# Nanobody mutations at the surface of a peptidase M23 domain-containing protein

## Sequences and binding site

The target is a peptidase M23 domain-containing protein from Streptosporangiales, possibly a single domain of it: MKTLGKILTTATATALGGTVLATAPPASAAVRTNMSSALYVGGGGRITCGFDGYSSTPGRHEGIDIARRIGADVRALTAGRLIYVARGYTGRAGLSTIAVYNAALNKTVIYLHTAPRSSLRVGQTIRRGQVIADESWHGVSSSRSAHTHVEMRLGRQTHAAKSVGDPHLDNPNPTRFWNSQGYNVR

The starting binder is a nanobody (VHH) of 122 residues: DVQLVESGGGLVQAGGSLRLSCAASGFTGSPYLMYWGRQAPGKGREWVSGIFISSGNTAYASSVKGRFTISRDNAKNTLYLQMNNLKPEDTALYYCARIDPGDDDFDYYEYWGQGTQVTVSS

A model of the two together, with the target as the first chain:
């Protein structure tokens, strides 16, 4: 019975500063989940563009693009508070944004191009793994390029950093952050 | 043969309402997404509203949110657009579209209807 009590001591959760919006992996074995699988219910996502991974697009990529299929259920990769939602619509002019701020980490995870679930309200608590959107192409010119752009921003941020056409990277390489959250960037 | 047929367009005075229908036939599987678009004279195509079939999640262009409602009758395989408080700016050819699974997870087919005309007089 108390095996869980030893490894799930409340002191570890309390050390993260009150509300448990982020969890550390167990100390005994840090087995990471592929980020591309964890982003979608049922797994099966694939990274289509990594951080700073543009090869022929002008600018520098500020996040990670992951695709599964139009309408796939998108999960939050980190817990936090929903601080911003722009719902957008399909096509170039219809950029959508979901911003989930984790105060304990002082970082915001931003999801672009999705169709945000209609139930999302700014101020709500978002749990890790909670379904927050459908994969779409909001702000992308063609449905053939549907994907979810996932971006880690330092501090409290409502908007993604500009990627296309911007030679300056605003975000640090997010790999250590994603690893710390239990994900391989794959 | 697969087919999307829009109906319910017409001439209406500003402030009026119309209900568009899109009947789908010949399809053997469920789509990922169905949506309405429109094209006004001298303008490009504009996305209006969509519904994600598996989740039921809906989305609207800002120009129509609060006035238009998308819905679907699963039994009749028909997509609807209820348009209330119509404005002259809503005058356009309205078409429905459908995104279906393709041969694998990263492929899909897109189908369009021919459209139904909506004309809103001042």
């Amino acid at each position: 019975m108390k095996t869980l009590g030893k490894i799930l001591t409340t002191a570890t959760a309390t050390a993260l500063g009150g509300t448990v919006l982020a969890t550390a992996p167990p100390a005994s074995a840090a087995v990471r989940t592929n980020m591309s699988s964890a982003l979608y219910v049922g797994g099966g996502g694939r990274i289509t563009c990594g951080f700073d991974g543009y090869s022929s697009t002008p600018g520098r990529h500020e996040g990670i693009d992951i695709a599964r299929r139009i309408g796939a259920d998108v999960r939050a990769l980190t817990a936090g508070r929903l601080i911003y939602v722009a719902r957008g619509y399909t096509g170039r002019a219809g950029l959508s944004t979901i911003a989930v701020y984790n105060a304990a980490l002082n970082k915001t995870v931003i999801y672009l191009h999705t169709a945000p679930r209609s139930s999302l309200r700014v101020g709500q608590t978002i749990r890790r793994g909670q379904v927050i959107a459908d994969e779409s192409w909001h702000g992308v010119s063609s449905s053939r390029s549907a994907h979810t752009h996932v971006e880690m921003r330092l501090g409290r941020q409502t908007h993604a950093a500009k990627s296309v056409g911007d030679p300056h990277l605003d975000n640090p390489n997010p790999t250590r952050f994603w690893n710390s959250q239990g994900y391989n960037v794959r | 043969d697969v087919q999307l047929v829009e109906s319910g367009g017409g001439l209406v005075q500003a402030g009026g309402s119309l209900r568009l229908s899109c009947a789908a036939s010949g399809f053997t599987g469920s789509p990922y997404l169905m949506y309405w678009g429109r094209q006004a004279p001298g303008k490009g195509r504009e996305w209006v509203s969509g519904i994600f079939i598996s989740s039921g999640n809906t989305a609207y262009a800002s120009s129509v949110k609060g006035r238009f409602t998308i819905s679907r009758d699963n039994a009749k395989n028909t997509l609807y657009l209820q348009m209330n408080n119509l404005k002259p700016e809503d005058t356009a050819l309205y078409y429905c579209a459908r995104i279906d699974p393709g041969d694998d997870d990263f492929d899909y087919y897109e189908y369009w209807g021919q459209g139904t005309q909506v004309t809103v007089s001042s």

All structures and binding effects described here are computed, not measured. Residues are numbered sequentially along each chain, without an antibody numbering scheme.

The site consists mostly of loops and is rich in arginine. Of the binder's three variable loops, CDR1 rests against target Arg69, Ile70 and Trp137. CDR2 meets target Asp134 and the loop from Ala115 to Ser118, while CDR3 reaches from target Arg46 and Arg68 to Ser143 and Arg144. Binder Trp47, in the framework, lies on target Tyr89 and Thr90.

Each design is made from, and compared with, the best sequence so far, called the parent sequence.

## Loop contacts across the site

Y32K, A59S and D105F together make for a far worse predicted binder. In the parent sequence, binder Tyr32 lies against target Arg69 and Ile70, Ala59 grazes target His138, and Asp105 forms a salt bridge with target Arg68. The variant has no reliable pose, so its contacts are unknown. Adding a positive charge and removing a negative one beside arginines may be unfavorable, but no single mutation can be blamed.

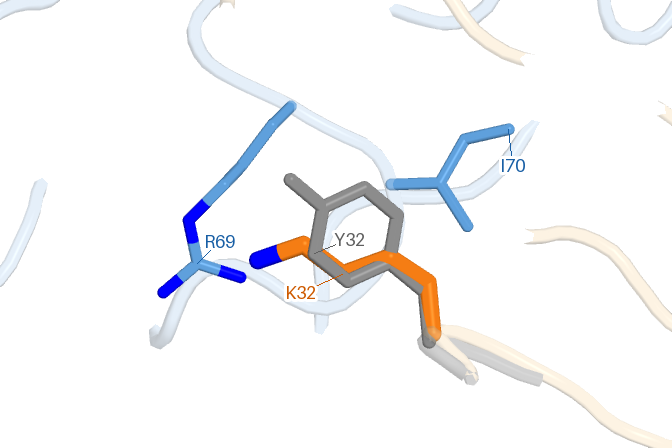
Y32K is overlaid on the parent pose beside target Arg69 and Ile70, with the old side chain gray, the new one orange and target residues blue. Throughout, dashed lines are the polar contacts of just the one model drawn; only those that persist from model to model count as bonds in the text.

The combination of N57D, A59N and F106Y seems to hurt predicted binding. Binder Asn57 hydrogen-bonds to target Asp134 and the backbone of Ala115, Pro116 and Ser118. Of these partners, Asp57 bonds only to Ser118, and it puts a like charge near Asp134, a plausible cause of the decline. Binder Asn59 gains a hydrogen bond to target His138, and Tyr106 to the backbone of target Gly44, but other contacts disappear, including the bond from binder Trp47 to target Thr90.

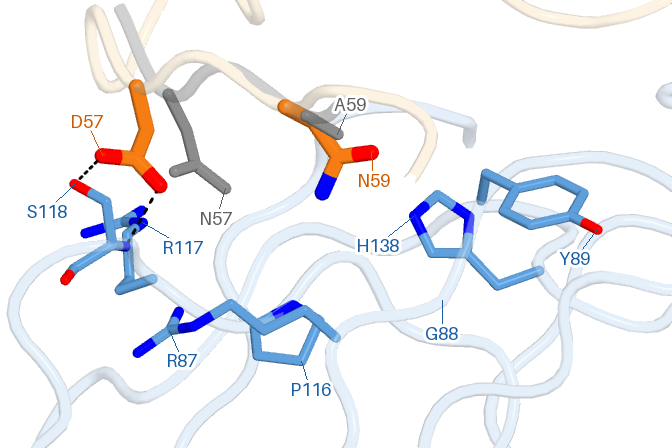
N57D and A59N are shown with target Tyr89, Pro116, Arg117, Ser118 and His138.

Incorporating F106G, Y108F and E110V is expected to reduce affinity sharply. The parent's Phe106 covers target Arg46, Ala67 and Arg68, its Tyr108 sits against target Ile70, Ser143 and Arg144, and its Glu110 hydrogen-bonds to that same serine. The variant cannot be placed with confidence. Glycine removes an aromatic ring and loosens the backbone, which could unsettle CDR3, although its effect is not isolated.

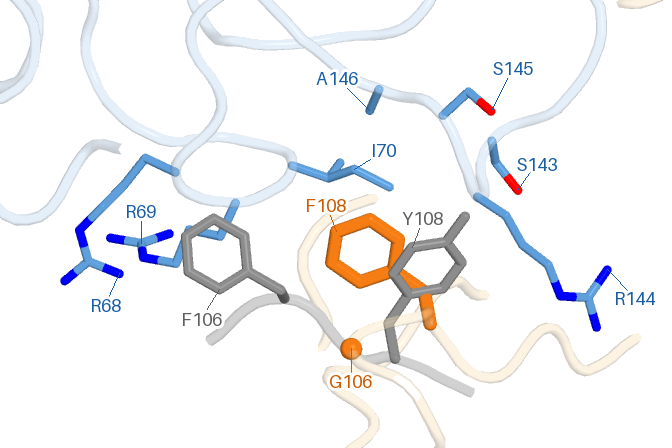
Y108F and F106G are overlaid on the parent pose near target Arg68, Ile70, Ser143 and Arg144.

If S54G, N57P and F106G are introduced, the parent sequence is predicted to remain much the better binder. Binder Ser54 has no stable target contact, whereas Asn57 and Phe106 are both well engaged. No dependable pose emerges. Proline cannot reproduce the hydrogen bonds of asparagine, and the ring at binder position 106 is again missing, so either loss could contribute.

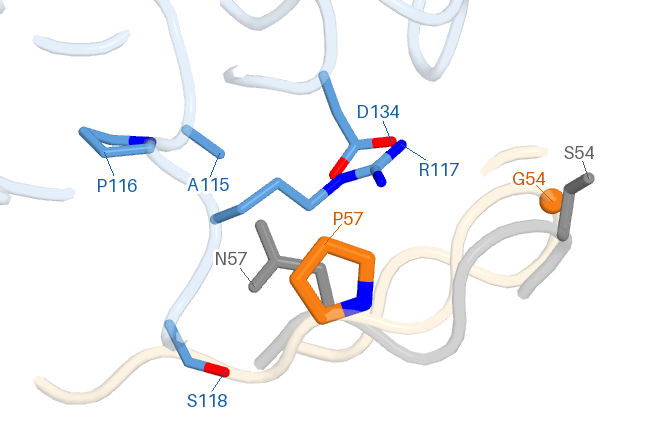
N57P and S54G are overlaid on the parent pose beside target Ala115 to Ser118 and Asp134.

## Side chains around target Ile70

Y32A alone makes for a worse binder in the prediction. Binder Ala32 still touches target Ile70 but loses the tyrosine's contact with target Arg69. An aromatic ring offers a broad surface to an arginine side chain, and its removal probably accounts for the cost in this sequence.

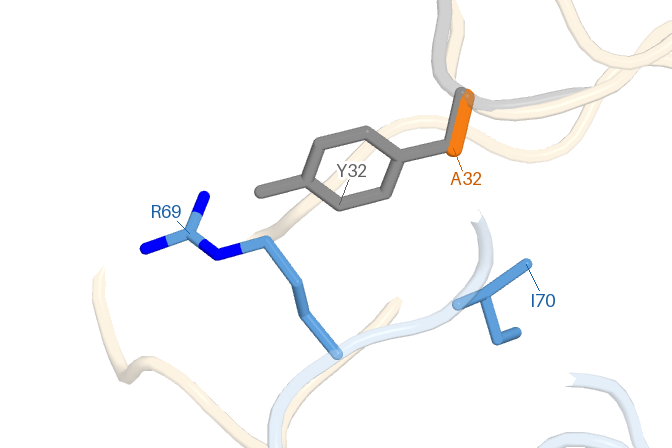
Y32A is shown with target Arg69 and Ile70.

Together, Y32R, L33V and E110L appear to hurt modelled binding severely. They replace binder residues that contact target Arg69 and Ile70, Trp137, and Ser143, respectively, and the new arrangement is too uncertain to describe. Repulsion between binder Arg32 and target Arg69 is one possibility, alongside the shorter reach of valine and the loss of the glutamate's hydrogen bond. The starting sequence remains the parent.

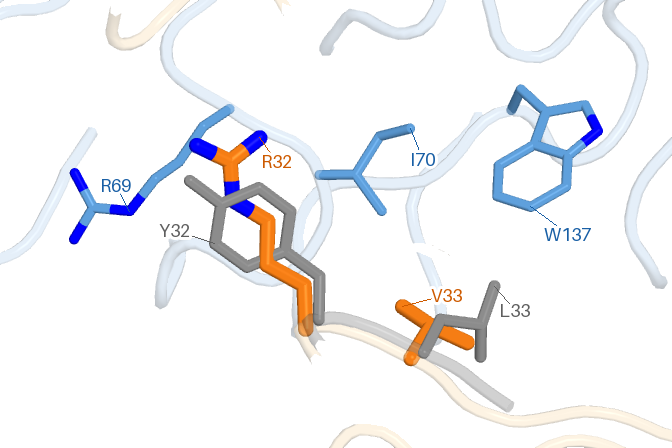
Y32R and L33V are shown with target Arg69, Ile70 and Trp137.

Incorporating Y32A, F106Y and Y108F is predicted to boost affinity, and all three pass into the parent sequence. Binder Ala32 now only brushes target Ile70. Binder Tyr106 gives up target Ala67 but stays against Arg46 and Arg68 and adds a hydrogen bond to the Gly44 backbone. Binder Phe108 preserves the tyrosine's packing and gains a bond from its own backbone to target Arg144.

Because Y32A is unfavorable alone, the gain probably comes from one or both CDR3 mutations. Each has already appeared in a poorer design, so a losing combination does not condemn all its members.

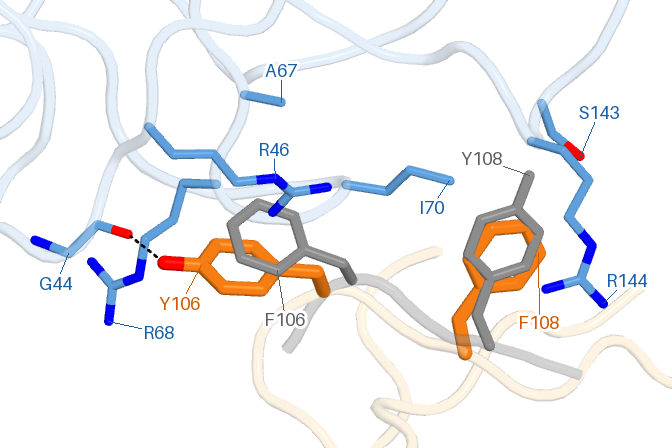
Y108F and F106Y are shown with target Gly44, Arg46, Arg68, Ile70, Ser143 and Arg144.

## Charged surfaces facing CDR2 and CDR3

With S55N, Y106K and E110D, the design is expected to fall far short of the parent sequence as a binder. In the parent, Ser55 hydrogen-bonds to target Asp134, Tyr106 rests on target Arg46 and Arg68, and Glu110 only skims target Ser143. The variant's position is unresolved. A lysine between arginines would plausibly be repelled, and asparagine may fit less well than the smaller serine.

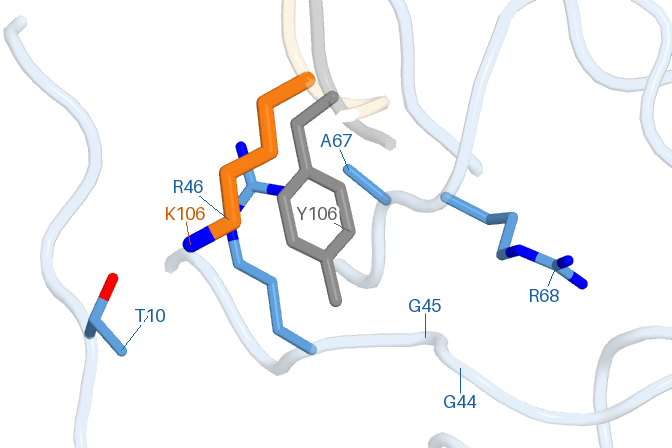
Y106K is overlaid on the parent pose near target Gly44, Arg46, Ala67 and Arg68.

F52K, S55Q and Y106E make for a much poorer predicted binder. The parent's Phe52 lies across target Gly71, Ala115 and Asp134, so this design trades packed rings at both 52 and 106 for flexible, charged side chains while enlarging residue 55. No trustworthy pose results. Glutamate might suit the target's arginines by charge, but any such benefit fails to rescue the combination.

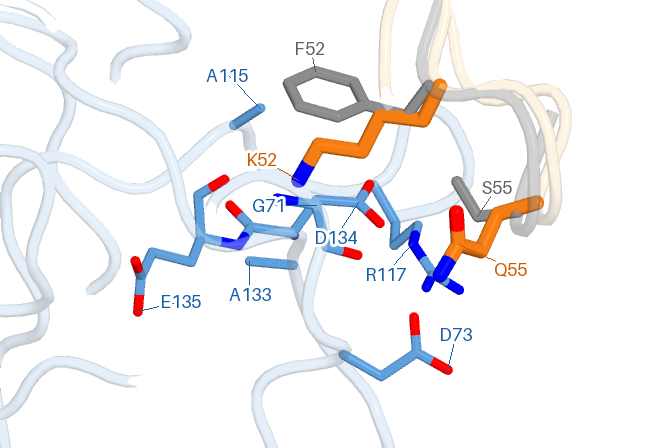
F52K and S55Q are overlaid on the parent pose near target Gly71, Asp73, Ala115 and Asp134.

S54K seems to help computed binding and joins the parent sequence. Binder Ser54 has no lasting contact with the target, whereas the longer lysine forms a salt bridge with target Asp73. As the only mutation, it earns the credit, most likely through this charge pair. Even an arginine-rich site can accommodate a positive side chain where the local partner is acidic.

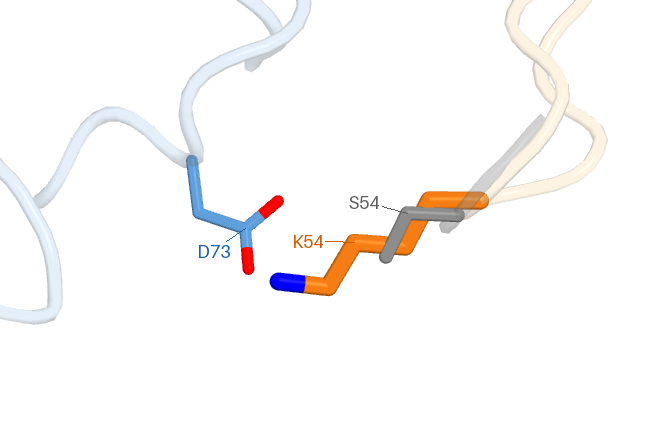
S54K is shown with target Asp73.

## The CDR1 margin

Incorporating S30Y is not expected to alter affinity appreciably, and the mutation is not kept. Neither serine nor tyrosine at binder position 30 holds a contact with the target, so the added ring apparently has nothing to engage.

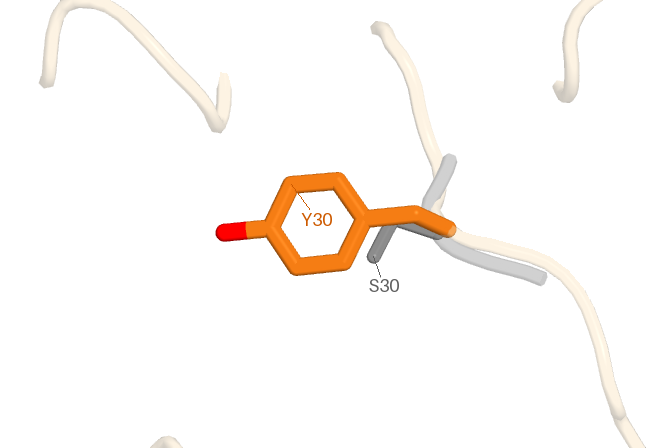
S30Y is shown with no target residue near enough to draw.

## CDR3 at target Arg46 and Arg68

With Y106L, the design is predicted to roughly match the parent sequence as a binder, and tyrosine stays. Binder Leu106 loses the hydrogen bond to target Gly44 and the contact with Arg46, lying instead against Ala67 and Arg68. Nonpolar packing may compensate, which suggests that neither the ring nor its hydrogen bond is essential.

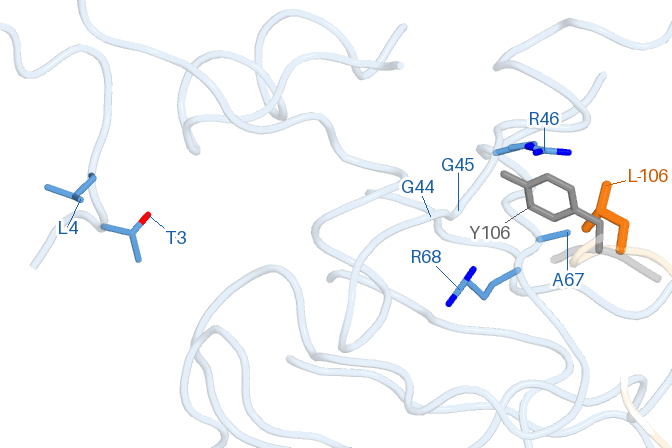
Y106L is shown with target Gly44, Arg46, Ala67 and Arg68.

D105G makes for an essentially unchanged binder in the prediction and is not carried forward. In the parent sequence, Asp105 forms salt bridges with target Arg68 and Arg69, packs against the former and bonds through its backbone to the latter. Glycine offers only a backbone hydrogen bond to target Arg68. The contacts do not explain why so little changes, although surface salt bridges often yield little because water competes for the charges.

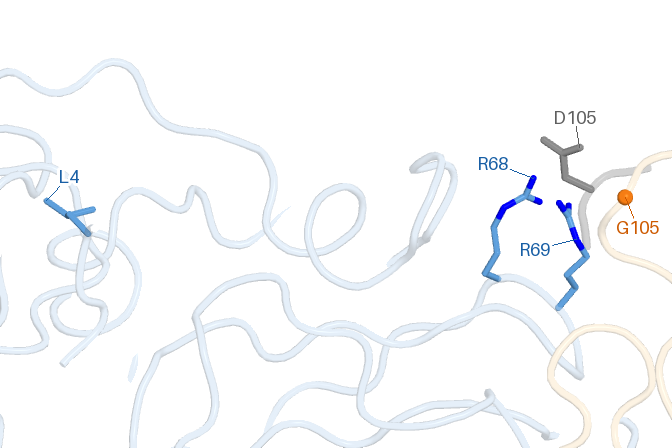
D105G is shown with target Leu4, Arg68 and Arg69.

Combining D105Y, Y106L and E110H appears to hurt predicted binding greatly. Binder Tyr105 lacks the salt bridges, instead lying on target Arg46 and Arg68 and hydrogen-bonding to Arg46, which binder Leu106 scarcely reaches. Binder His110 loses the glutamate's bond to target Ser143, and framework Ala61 leaves target Tyr89. Since Y106L alone and D105G are both tolerated, the cause may be the bulky Tyr105 displacing its neighbor, the change at 110, or accumulated losses.

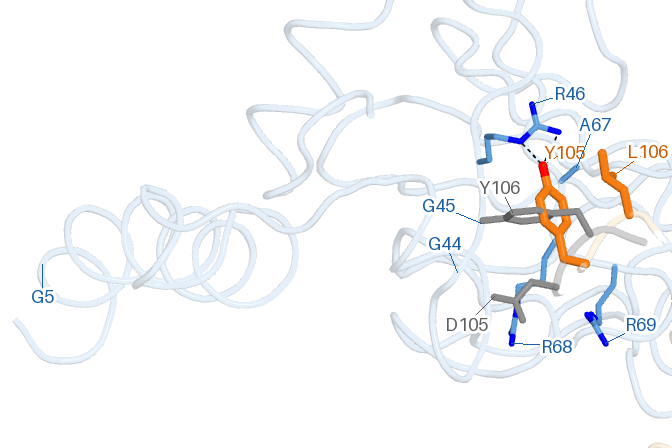
Y106L and D105Y are shown with target Gly44, Arg46, Ala67, Arg68 and Arg69.

## The surface around target Trp137

Incorporating P31S, L33M and I53W is expected to raise affinity, and all three are retained. Binder positions 31 and 53 have no persistent target contact before or after. Binder Leu33 touches target Ile70 and Trp137, whereas Met33 keeps only Trp137 and the adjacent Ala32 settles against Ile70. These small shifts do not clearly explain the gain. The loops may adopt a better shape, but no one mutation can be credited.

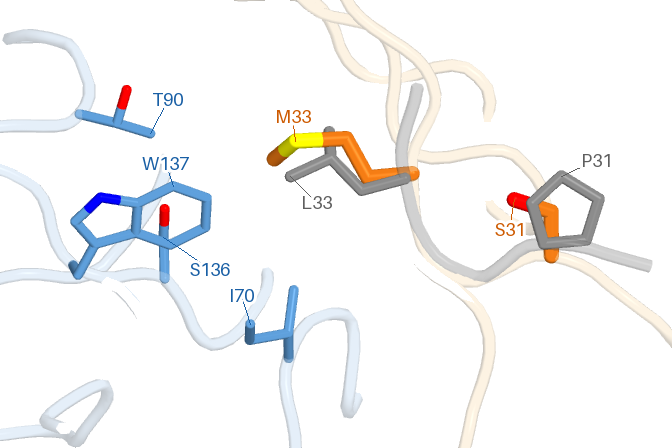
L33M and P31S are shown with target Ile70, Thr90, Ser136 and Trp137.

## The whole interface

The best design carries P31S, Y32A, L33M, I53W, S54K, F106Y and Y108F. It has a confidently modelled interface and is predicted to bind far better than the start.

Its sequence is: DVQLVESGGGLVQAGGSLRLSCAASGFTGSSAMMYWGRQAPGKGREWVSGIFWKSGNTAYASSVKGRFTISRDNAKNTLYLQMNNLKPEDTALYYCARIDPGDDDYDFYEYWGQGTQVTVSS

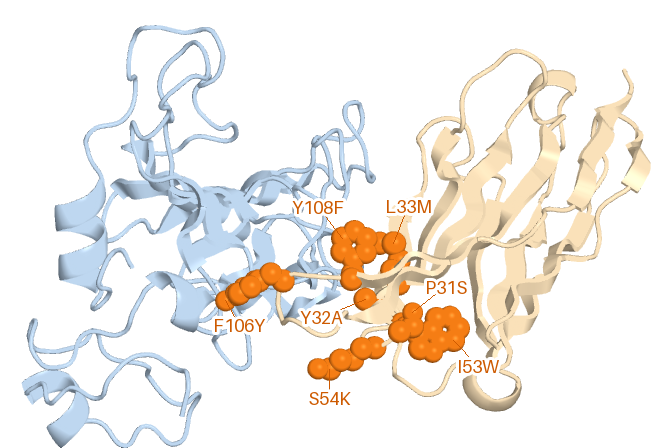
The final complex is shown with the target pale blue, the binder pale orange and side chains that differ from the start as orange spheres.

The predictions favor nonpolar packing around target Ile70 and Trp137, supplied by binder Ala32, Met33, Ile99 and Phe108, although alanine at 32 is favored only in combination. Aromatic rings extend this surface, with binder Phe52 near target Gly71 and Ala115, and Trp47 on target Tyr89 and Thr90. Binder position 106 suits a sizeable uncharged side chain, either tyrosine or leucine.

Neutral hydrogen-bonding residues, binder Ser55 and Asn57, are favored opposite target Asp134, though neither is mutated alone. Lysine is favored at 54, but its salt bridge to target Asp73 is not among the final model's main contacts. Binder Asp107 pairs with target Arg144, and Asp105 with target Arg68 and Arg69, though glycine serves about as well at 105.

On the evidence of combined mutations, the predictions disfavor a positive charge at binder position 32, lysine at 52, aspartate or proline at 57, an aromatic ring at 105, and glycine or a charged residue at 106. Every design that replaces binder Glu110 also fares far worse, so retaining it is the cautious choice. Overall, they favor keeping the packed surface and CDR2 hydrogen bonds intact, and adding charge only where an opposite charge lies within reach.